Engineer: How can a helical minibinder grip a site made mostly of loops, where aromatic rings sit among charges and exposed backbone? The target is an F5/8 type C domain-containing protein from Smittium.

Target sequence: MKNLNLEIKSIKVSSVLNRNTREYGKKHLIDGNLETCWNSDQGSPQHIIIDFNDPLCINKIEFTFQGGFVGKTAEIYAFENENPLLLETVHPLDSNALQAFPLKNQKSFLRYKINFPASTDFYGRITLYSLSLLGPE

Starting binder: QSERRRELKRQLKRDKHKILIYEADVERLKEEIEELSSDDDDSGEELEALRELLEMIRSYLKRERRVLRKIREALRAQ

Predicted starting complex, target first:
Amino acid sequence: MKNLNLEIKSIKVSSVLNRNTREYGKKHLIDGNLETCWNSDQGSPQHIIIDFNDPLCINKIEFTFQGGFVGKTAEIYAFENENPLLLETVHPLDSNALQAFPLKNQKSFLRYKINFPASTDFYGRITLYSLSLLGPE
Amino acid sequence: QSERRRELKRQLKRDKHKILIYEADVERLKEEIEELSSDDDDSGEELEALRELLEMIRSYLKRERRVLRKIREALRAQ
């Protein structure tokens, strides 16, 4: 398994708590610092959009959430000629632990979207300390 | 030992973040309840729902403050 995070061209998120991008912004998803996080604002759904420099195959995703603020349903989309394609739906547990989800995907795409239609937080907020995108060697 | 101390510091920062979020929720709910109580004639069910939510958030906050104390105790024992 190869970690694809270094190949990310850009990351976008649906919202940031109080618009405080310095403390809670998207950069904290892949900065390797488990003390910093992306924290969404309230509301559902929330999402992450990932663009790579070249088409890459994601076949495993790892999350480290804050318990109580977990995206308890995660829909993994890729884009094929601008059309969304749902690859798989996974169900993270309400836990602080690193959670890994193998995907059946064997195709390479430039753009992926992780959609969170619901959170374990009453207000729909998500706190995510780390996102790792993994693919074949 | 230094790895355990680093892990405890991470847990501390993460729990403080959770406390901060719940503290803000409590203050927002108190303001909302205050505004609704002063304005209203026909909001009894809404007020009751807000008060129940406030109690739920307060119980989460109480739990997290206990967790914070335990982490601090563990750090002092290092």

Analyst: It has to cover nonpolar surface while giving polar groups partners. Every structure and outcome here is inferred by computation, not measured. Each variant makes swaps in the parent sequence, the best binder so far.

Engineer: Take I21Y and L53I. I21, on the binder's first helix, rests against target F69, and L53, on the second, against target F122.

Analyst: That variant is predicted to bind much worse, with no reliable placement on the target. Tyrosine may be too bulky at 21, but the swaps aren't separated.

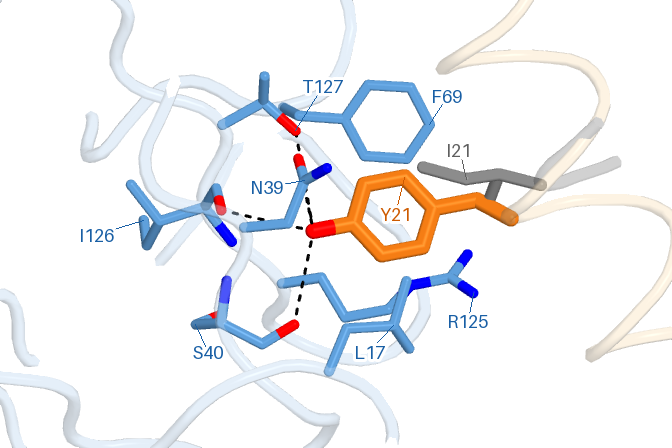
I21Y near target N39, F69 and R125, with the old side chain gray, the new one orange and target residues blue. Only one of the repeated predictions is pictured each time, with dashes for its possible hydrogen bonds; the text goes by what most predictions agree on, which may be fewer bonds.

Engineer: What about Y22I and L29Q, on the first helix? Y22 leans on target F69, while L29 grazes target Y123.

Analyst: The predicted effect is negative. Q29 gains a hydrogen bond to target Y123, but I22 loses steady contact and binder D25 nears the like-charged target D121. Those costs may outweigh the new bond.

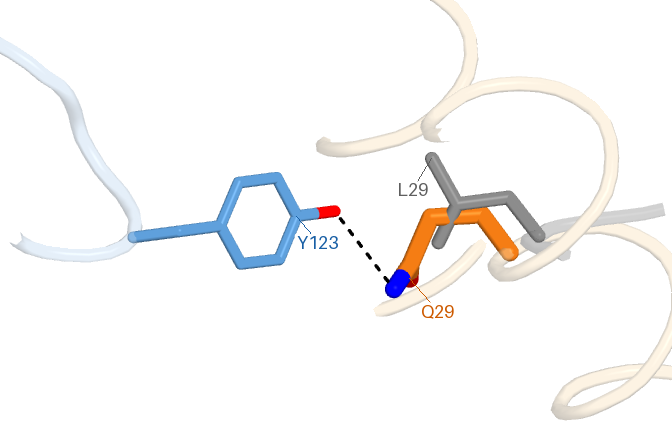
L29Q beside target Y123.

Engineer: And K13N with H17Y? On the same helix, K13 touches target E35, and H17 meets target Y24 and hydrogen-bonds to target N39.

Analyst: The pair is predicted to be strongly deleterious. No dependable complex emerges, so contacts can't tell us why.

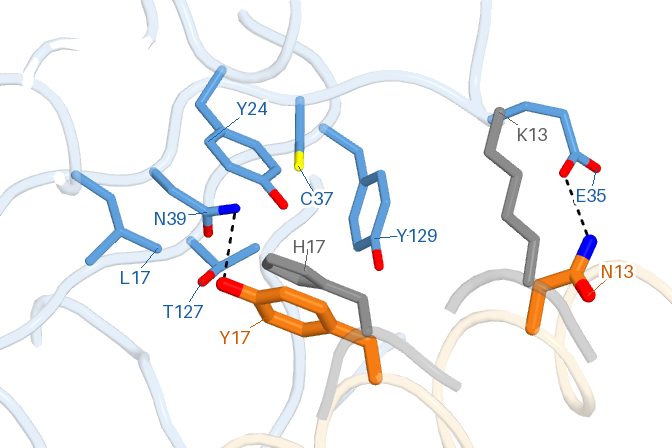
H17Y and K13N near target Y24, E35 and N39.

Engineer: How do D25E and L29M fare? D25, on the first helix, forms a salt bridge with target R125 and lies against target Y123, which L29 skims.

Analyst: The modelled interaction gets far weaker, and the binder's position becomes uncertain. Glutamate keeps the charge, so its extra length may be the trouble, though methionine could contribute.

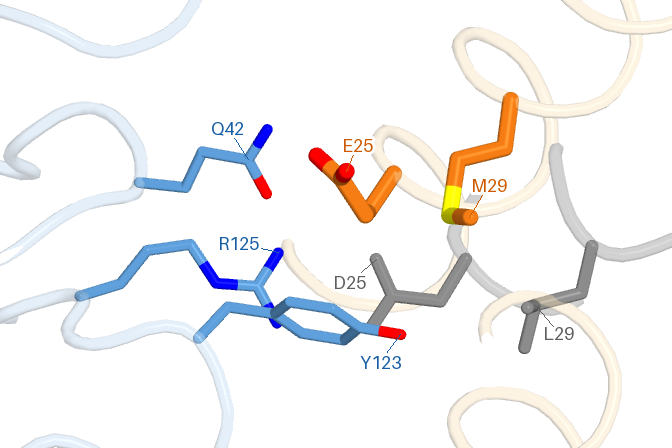
D25E and L29M near target Q42, Y123 and R125.

Engineer: Consider H17N and I21L, where histidine meets target Y24 and N39, and isoleucine meets target F69.

Analyst: The predicted effect is strongly negative. The target's N39 and F69 keep their partners, but its Y24 loses the ring, and binder R14 loses a backbone hydrogen bond to target Q66. Hydrogen bonding alone may not suffice at 17.

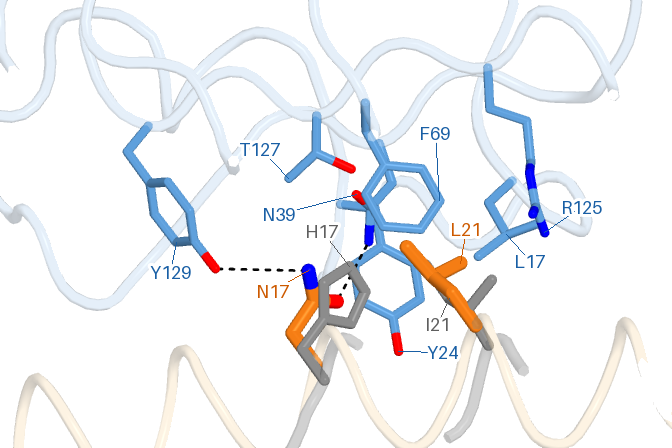
H17N and I21L near target Y24, N39 and F69.

Engineer: What of Y22H with R28H? Y22 contacts target F69, and R28, further along that helix, sits near the like-charged target R125.

Analyst: This variant is predicted to bind worse. H22 still reaches target F69, H28 has no lasting contact, and binder M56 leaves target F122. Poorer nonpolar packing may outweigh any relief from repulsion.

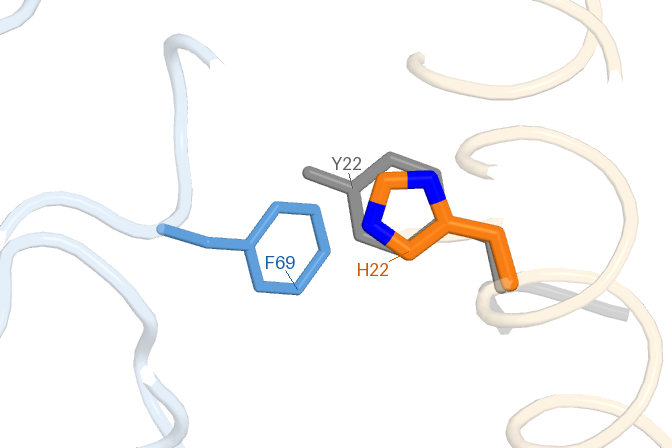
Y22H beside target F69.

Engineer: And D15Y with K18E, in the first helix? D15 brushes target Q66, while K18 touches target F69 and hydrogen-bonds to the backbone of target G67.

Analyst: Predicted binding is much worse, with no trustworthy arrangement. Glutamate cannot donate a hydrogen bond to a backbone carbonyl as lysine can, which is one plausible cause.

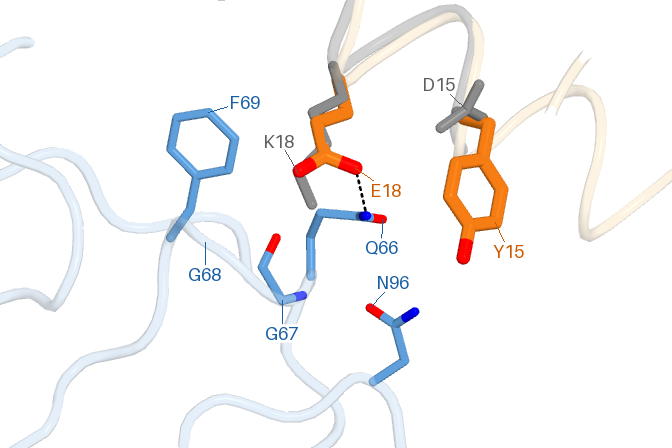
K18E and D15Y near target Q66, G67 and F69.

Engineer: Suppose we take R10Y and L53M. R10, early in the first helix, lies against target L34 and E35, and L53 against target F122.

Analyst: The modelled interaction gets weaker. M53 keeps its partner, but Y10 holds only target L34, and binder R14 loses its packing and hydrogen bond there. A rigid ring at 10 may disturb its neighbor one turn along.

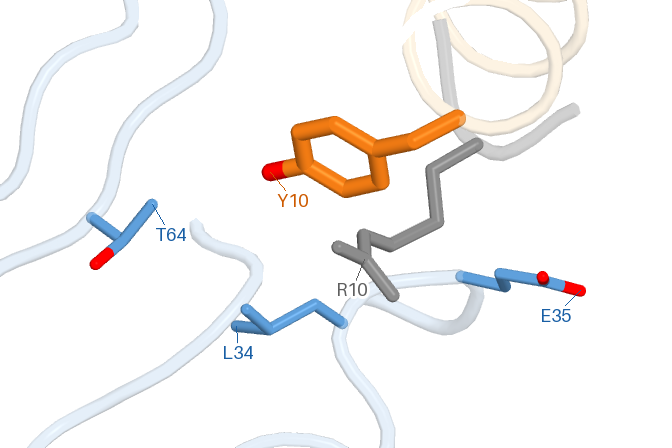
R10Y near target L34 and E35.

Engineer: How about D15F and L53Y, replacing a faint contact with target Q66 and packing against target F122?

Analyst: They are predicted to be highly deleterious. F15 finds no steady partner. Y53 touches target F122, but binder M56 no longer does, and binder R14 loses its bond to target Q66. The larger rings may shift the binder.

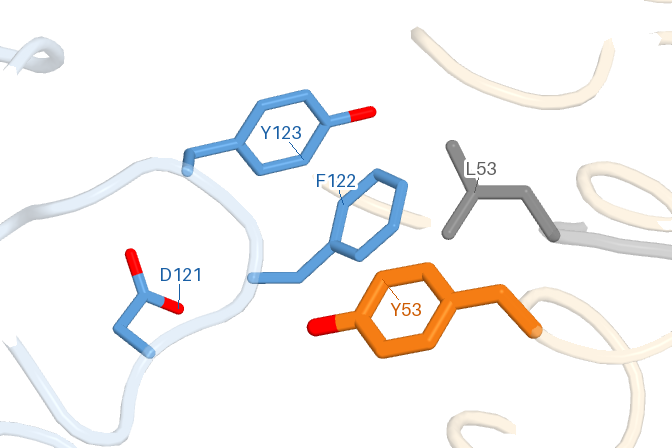
L53Y near target D121, F122 and Y123.

Engineer: What about R14H with L53I? R14 lies against target L34 and Y129, hydrogen-bonds to the L34 backbone, and bonds to target Q66 through its own backbone. L53 meets target F122.

Analyst: The pair is predicted to be beneficial and joins the parent sequence. H14 keeps both bonds and the target Y129 contact, and I53 stays on target F122. No added contact explains the gain, though histidine has less flexibility to lose on binding. With I53 tolerated here, I21Y looks the likelier cause of that earlier loss.

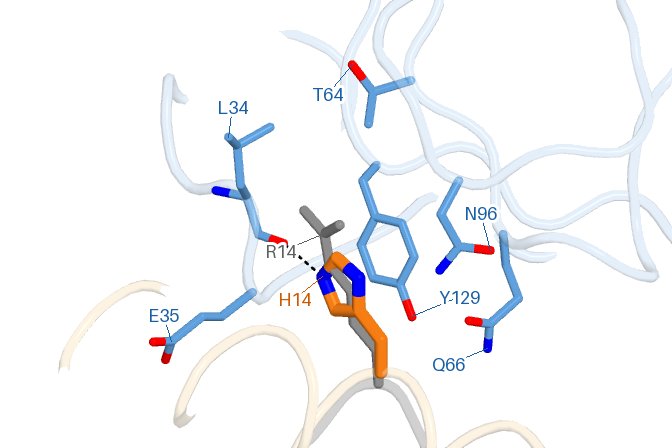
R14H near target L34, Q66 and Y129.

Engineer: From that parent, what do H14Q and R28Q do? H14 engages target L34, Q66 and Y129, and R28 is near target R125.

Analyst: They are predicted to be neutral, so neither is kept. Q14 retains those contacts and adds a hydrogen bond to target N96, while Q28 has no stable partner. The extra bond may only repay the cost of shedding water.

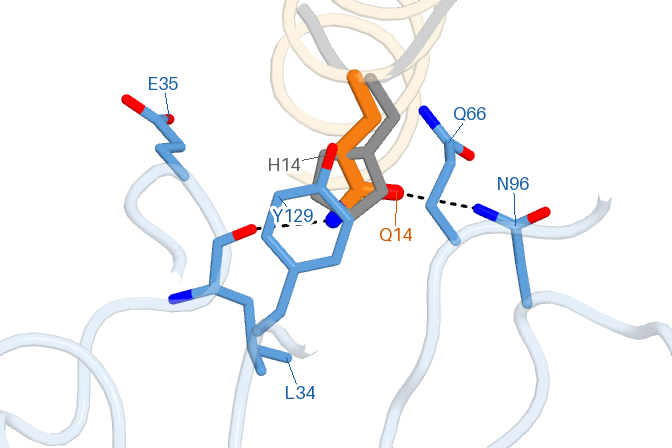
H14Q near target L34, Q66, N96 and Y129.

Engineer: And R10I with L20F? R10 now rests on target L34, and L20, in the first helix, just brushes target Y24.

Analyst: This variant is predicted to bind better and becomes the parent sequence. I10 sits against target L34, while F20 still only grazes target Y24. A compact nonpolar side chain plausibly suits the leucine, but neither swap can take sole credit.

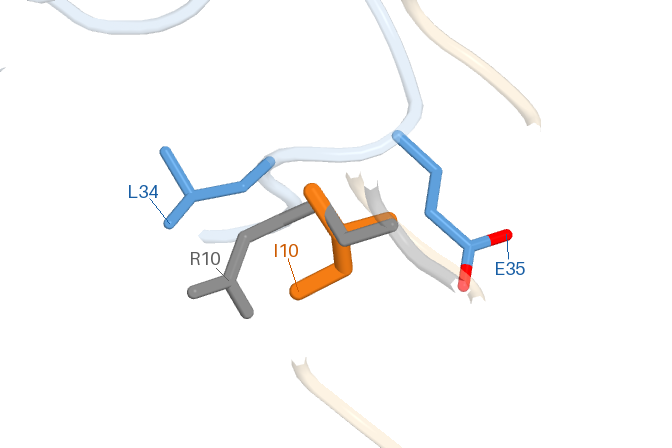
R10I near target L34 and E35.

Engineer: Take I21L and D42G. I21 contacts target F69, and D42, in a binder loop, has no lasting target contact.

Analyst: The modelled interaction is essentially unchanged, and the parent stays. L21 still meets target F69, and G42 remains unengaged. Leucine seems tolerable, which points to H17N in their earlier pairing.

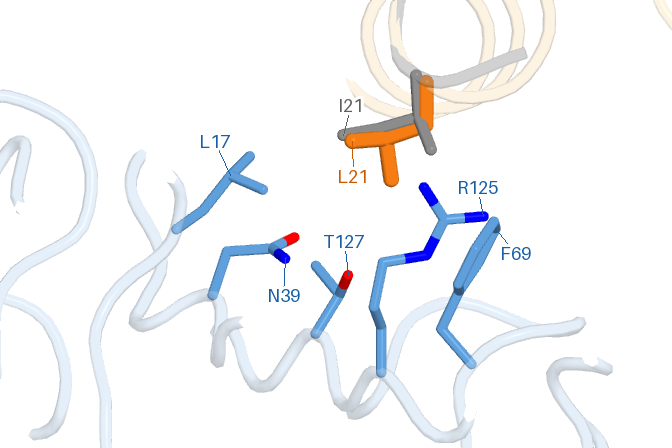
I21L near target L17, F69 and R125.

Engineer: What happens with H14F and H17Y? H14 engages target L34, Q66 and Y129, and H17 engages target Y24 and N39.

Analyst: The predicted effect is strongly negative. Y17 keeps its partners and adds target T127. F14 adds target N96 but loses the bond to target L34, which binder I10 also leaves. Extra packing apparently cannot replace that anchoring, and tyrosine may crowd its site.

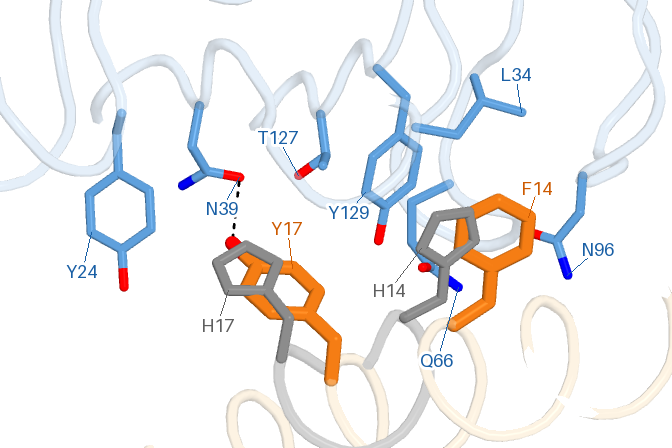
H17Y and H14F near target Y24, L34, N39 and Y129.

Engineer: How about I10M and R28T, with I10 on target L34 and R28 near target R125?

Analyst: Together they are predicted to be deleterious. M10 reaches target L34 and E35, and T28 removes the like-charge pairing without finding a partner. The contacts don't explain the loss.

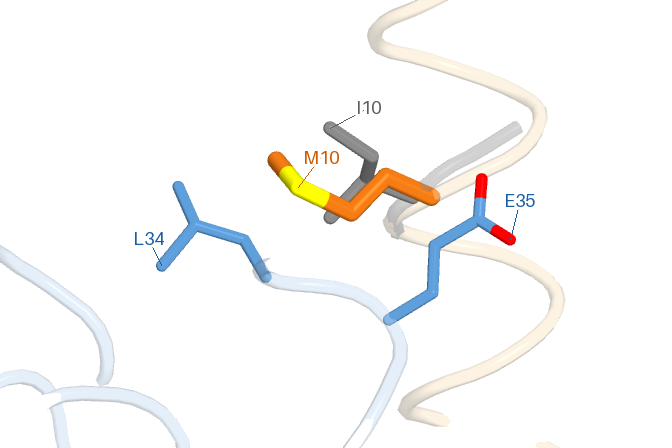
I10M near target L34 and E35.

Engineer: And H17F with D25E? H17 meets target Y24 and N39, and D25 meets target Y123 and R125.

Analyst: The modelled interaction gets much weaker, with no convincing bound arrangement. Phenylalanine's ring cannot make histidine's hydrogen bond, and glutamate may misplace the charge, so either could be responsible.

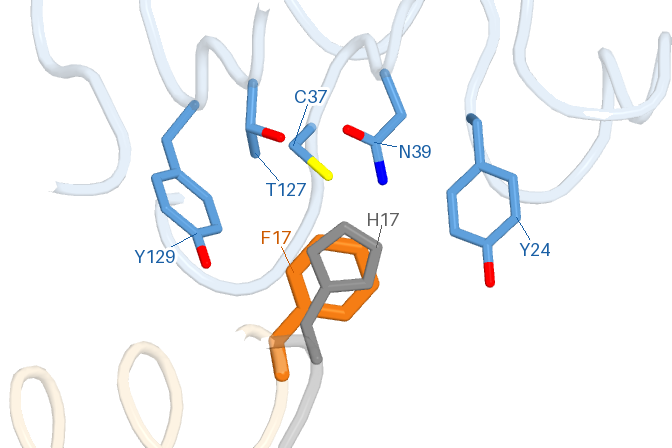
H17F near target Y24, N39 and Y129.

Engineer: Consider K13H and H17V. K13 touches target E35, and H17 has its target partners Y24 and N39.

Analyst: That variant is predicted to bind far worse. H13 adds a hydrogen bond to the backbone of target E35, but V17 only skims target N39, Q66 and Y129. Valine's lack of a ring and a polar group probably matters.

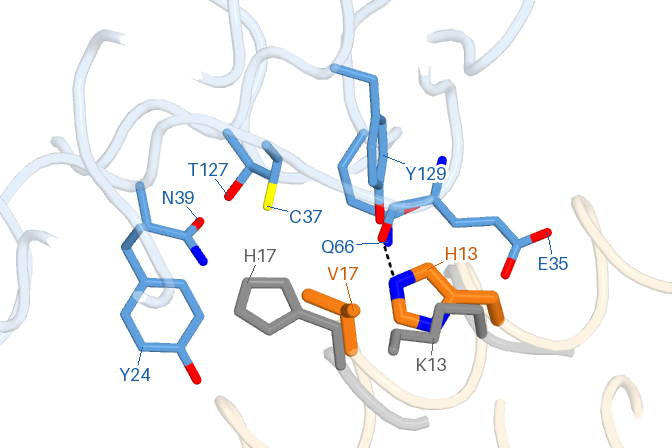
H17V and K13H near target Y24, E35 and N39.

Engineer: What of K13P and D25L? K13 rests on target E35, and D25 touches target Y123 and pairs with target R125.

Analyst: They are predicted to be severely deleterious, leaving the binder without a reliable position. Proline may disrupt the helix, and leucine cannot form the salt bridge.

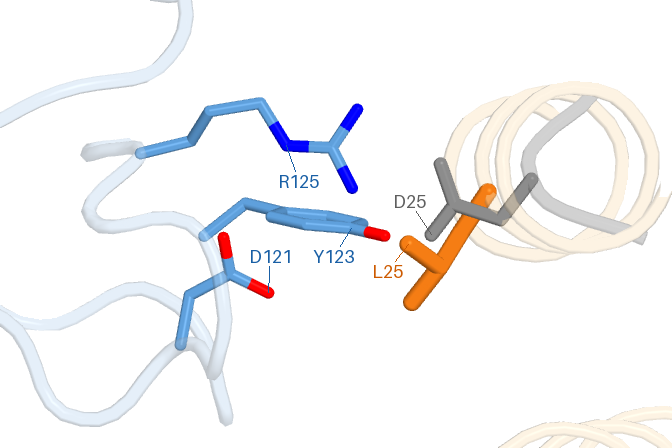
D25L near target D121, Y123 and R125.

Engineer: And I21V with M56Q? I21 lies against target F69, and M56, on the second helix, against target F122.

Analyst: The predicted effect is negative. V21 keeps its partner, but Q56 has no steady contact. Both swaps reduce nonpolar surface, which may leave those rings less well covered.

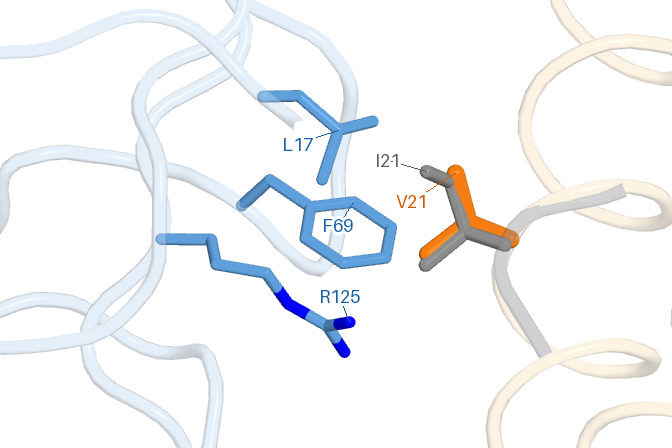
I21V near target L17, F69 and R125.

Engineer: Which design comes out best overall?

Analyst: The one carrying R10I, R14H, L20F and L53I. It is predicted to bind better than the start, with a confidently modelled interface.

Final binder: QSERRRELKIQLKHDKHKIFIYEADVERLKEEIEELSSDDDDSGEELEALREILEMIRSYLKRERRVLRKIREALRAQ

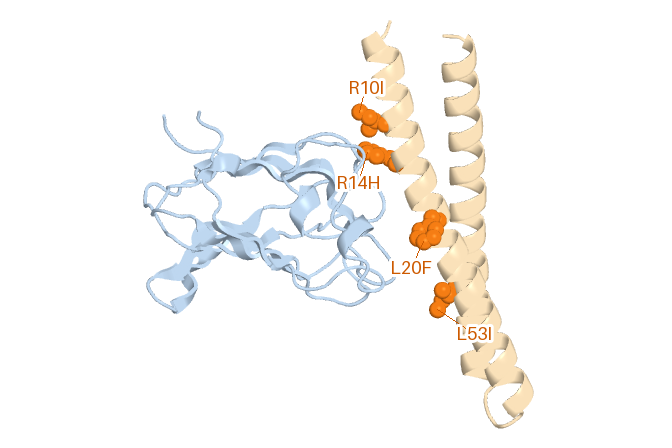
The final complex, with the target pale blue, the binder pale orange and side chains that differ from the start as orange spheres.

Engineer: So what does this target want from a binder?

Analyst: The predictions favor a first helix that combines compact nonpolar side chains with well-placed polar ones, although paired swaps make individual preferences tentative. That means isoleucine at 10 against target L34, K13 beside target E35, and histidine or perhaps glutamine at 14 to bond with the target backbone. Position 17 favors histidine, which offers a ring to target Y24 and a hydrogen bond to target N39. Binder K18, isoleucine or leucine at 21, and Y22 surround target F69, with the lysine also bonding to target G67. The short D25 pairs with target R125, and on the second helix I53 and M56 cover target F122.

The predictions disfavor variants that replace binder H17 or D25, reverse the charge at 18, put tyrosine at 10, 21 or 53, make 56 polar, or place proline in the contact helix. They favor preserving the existing fit over adding contacts at its expense.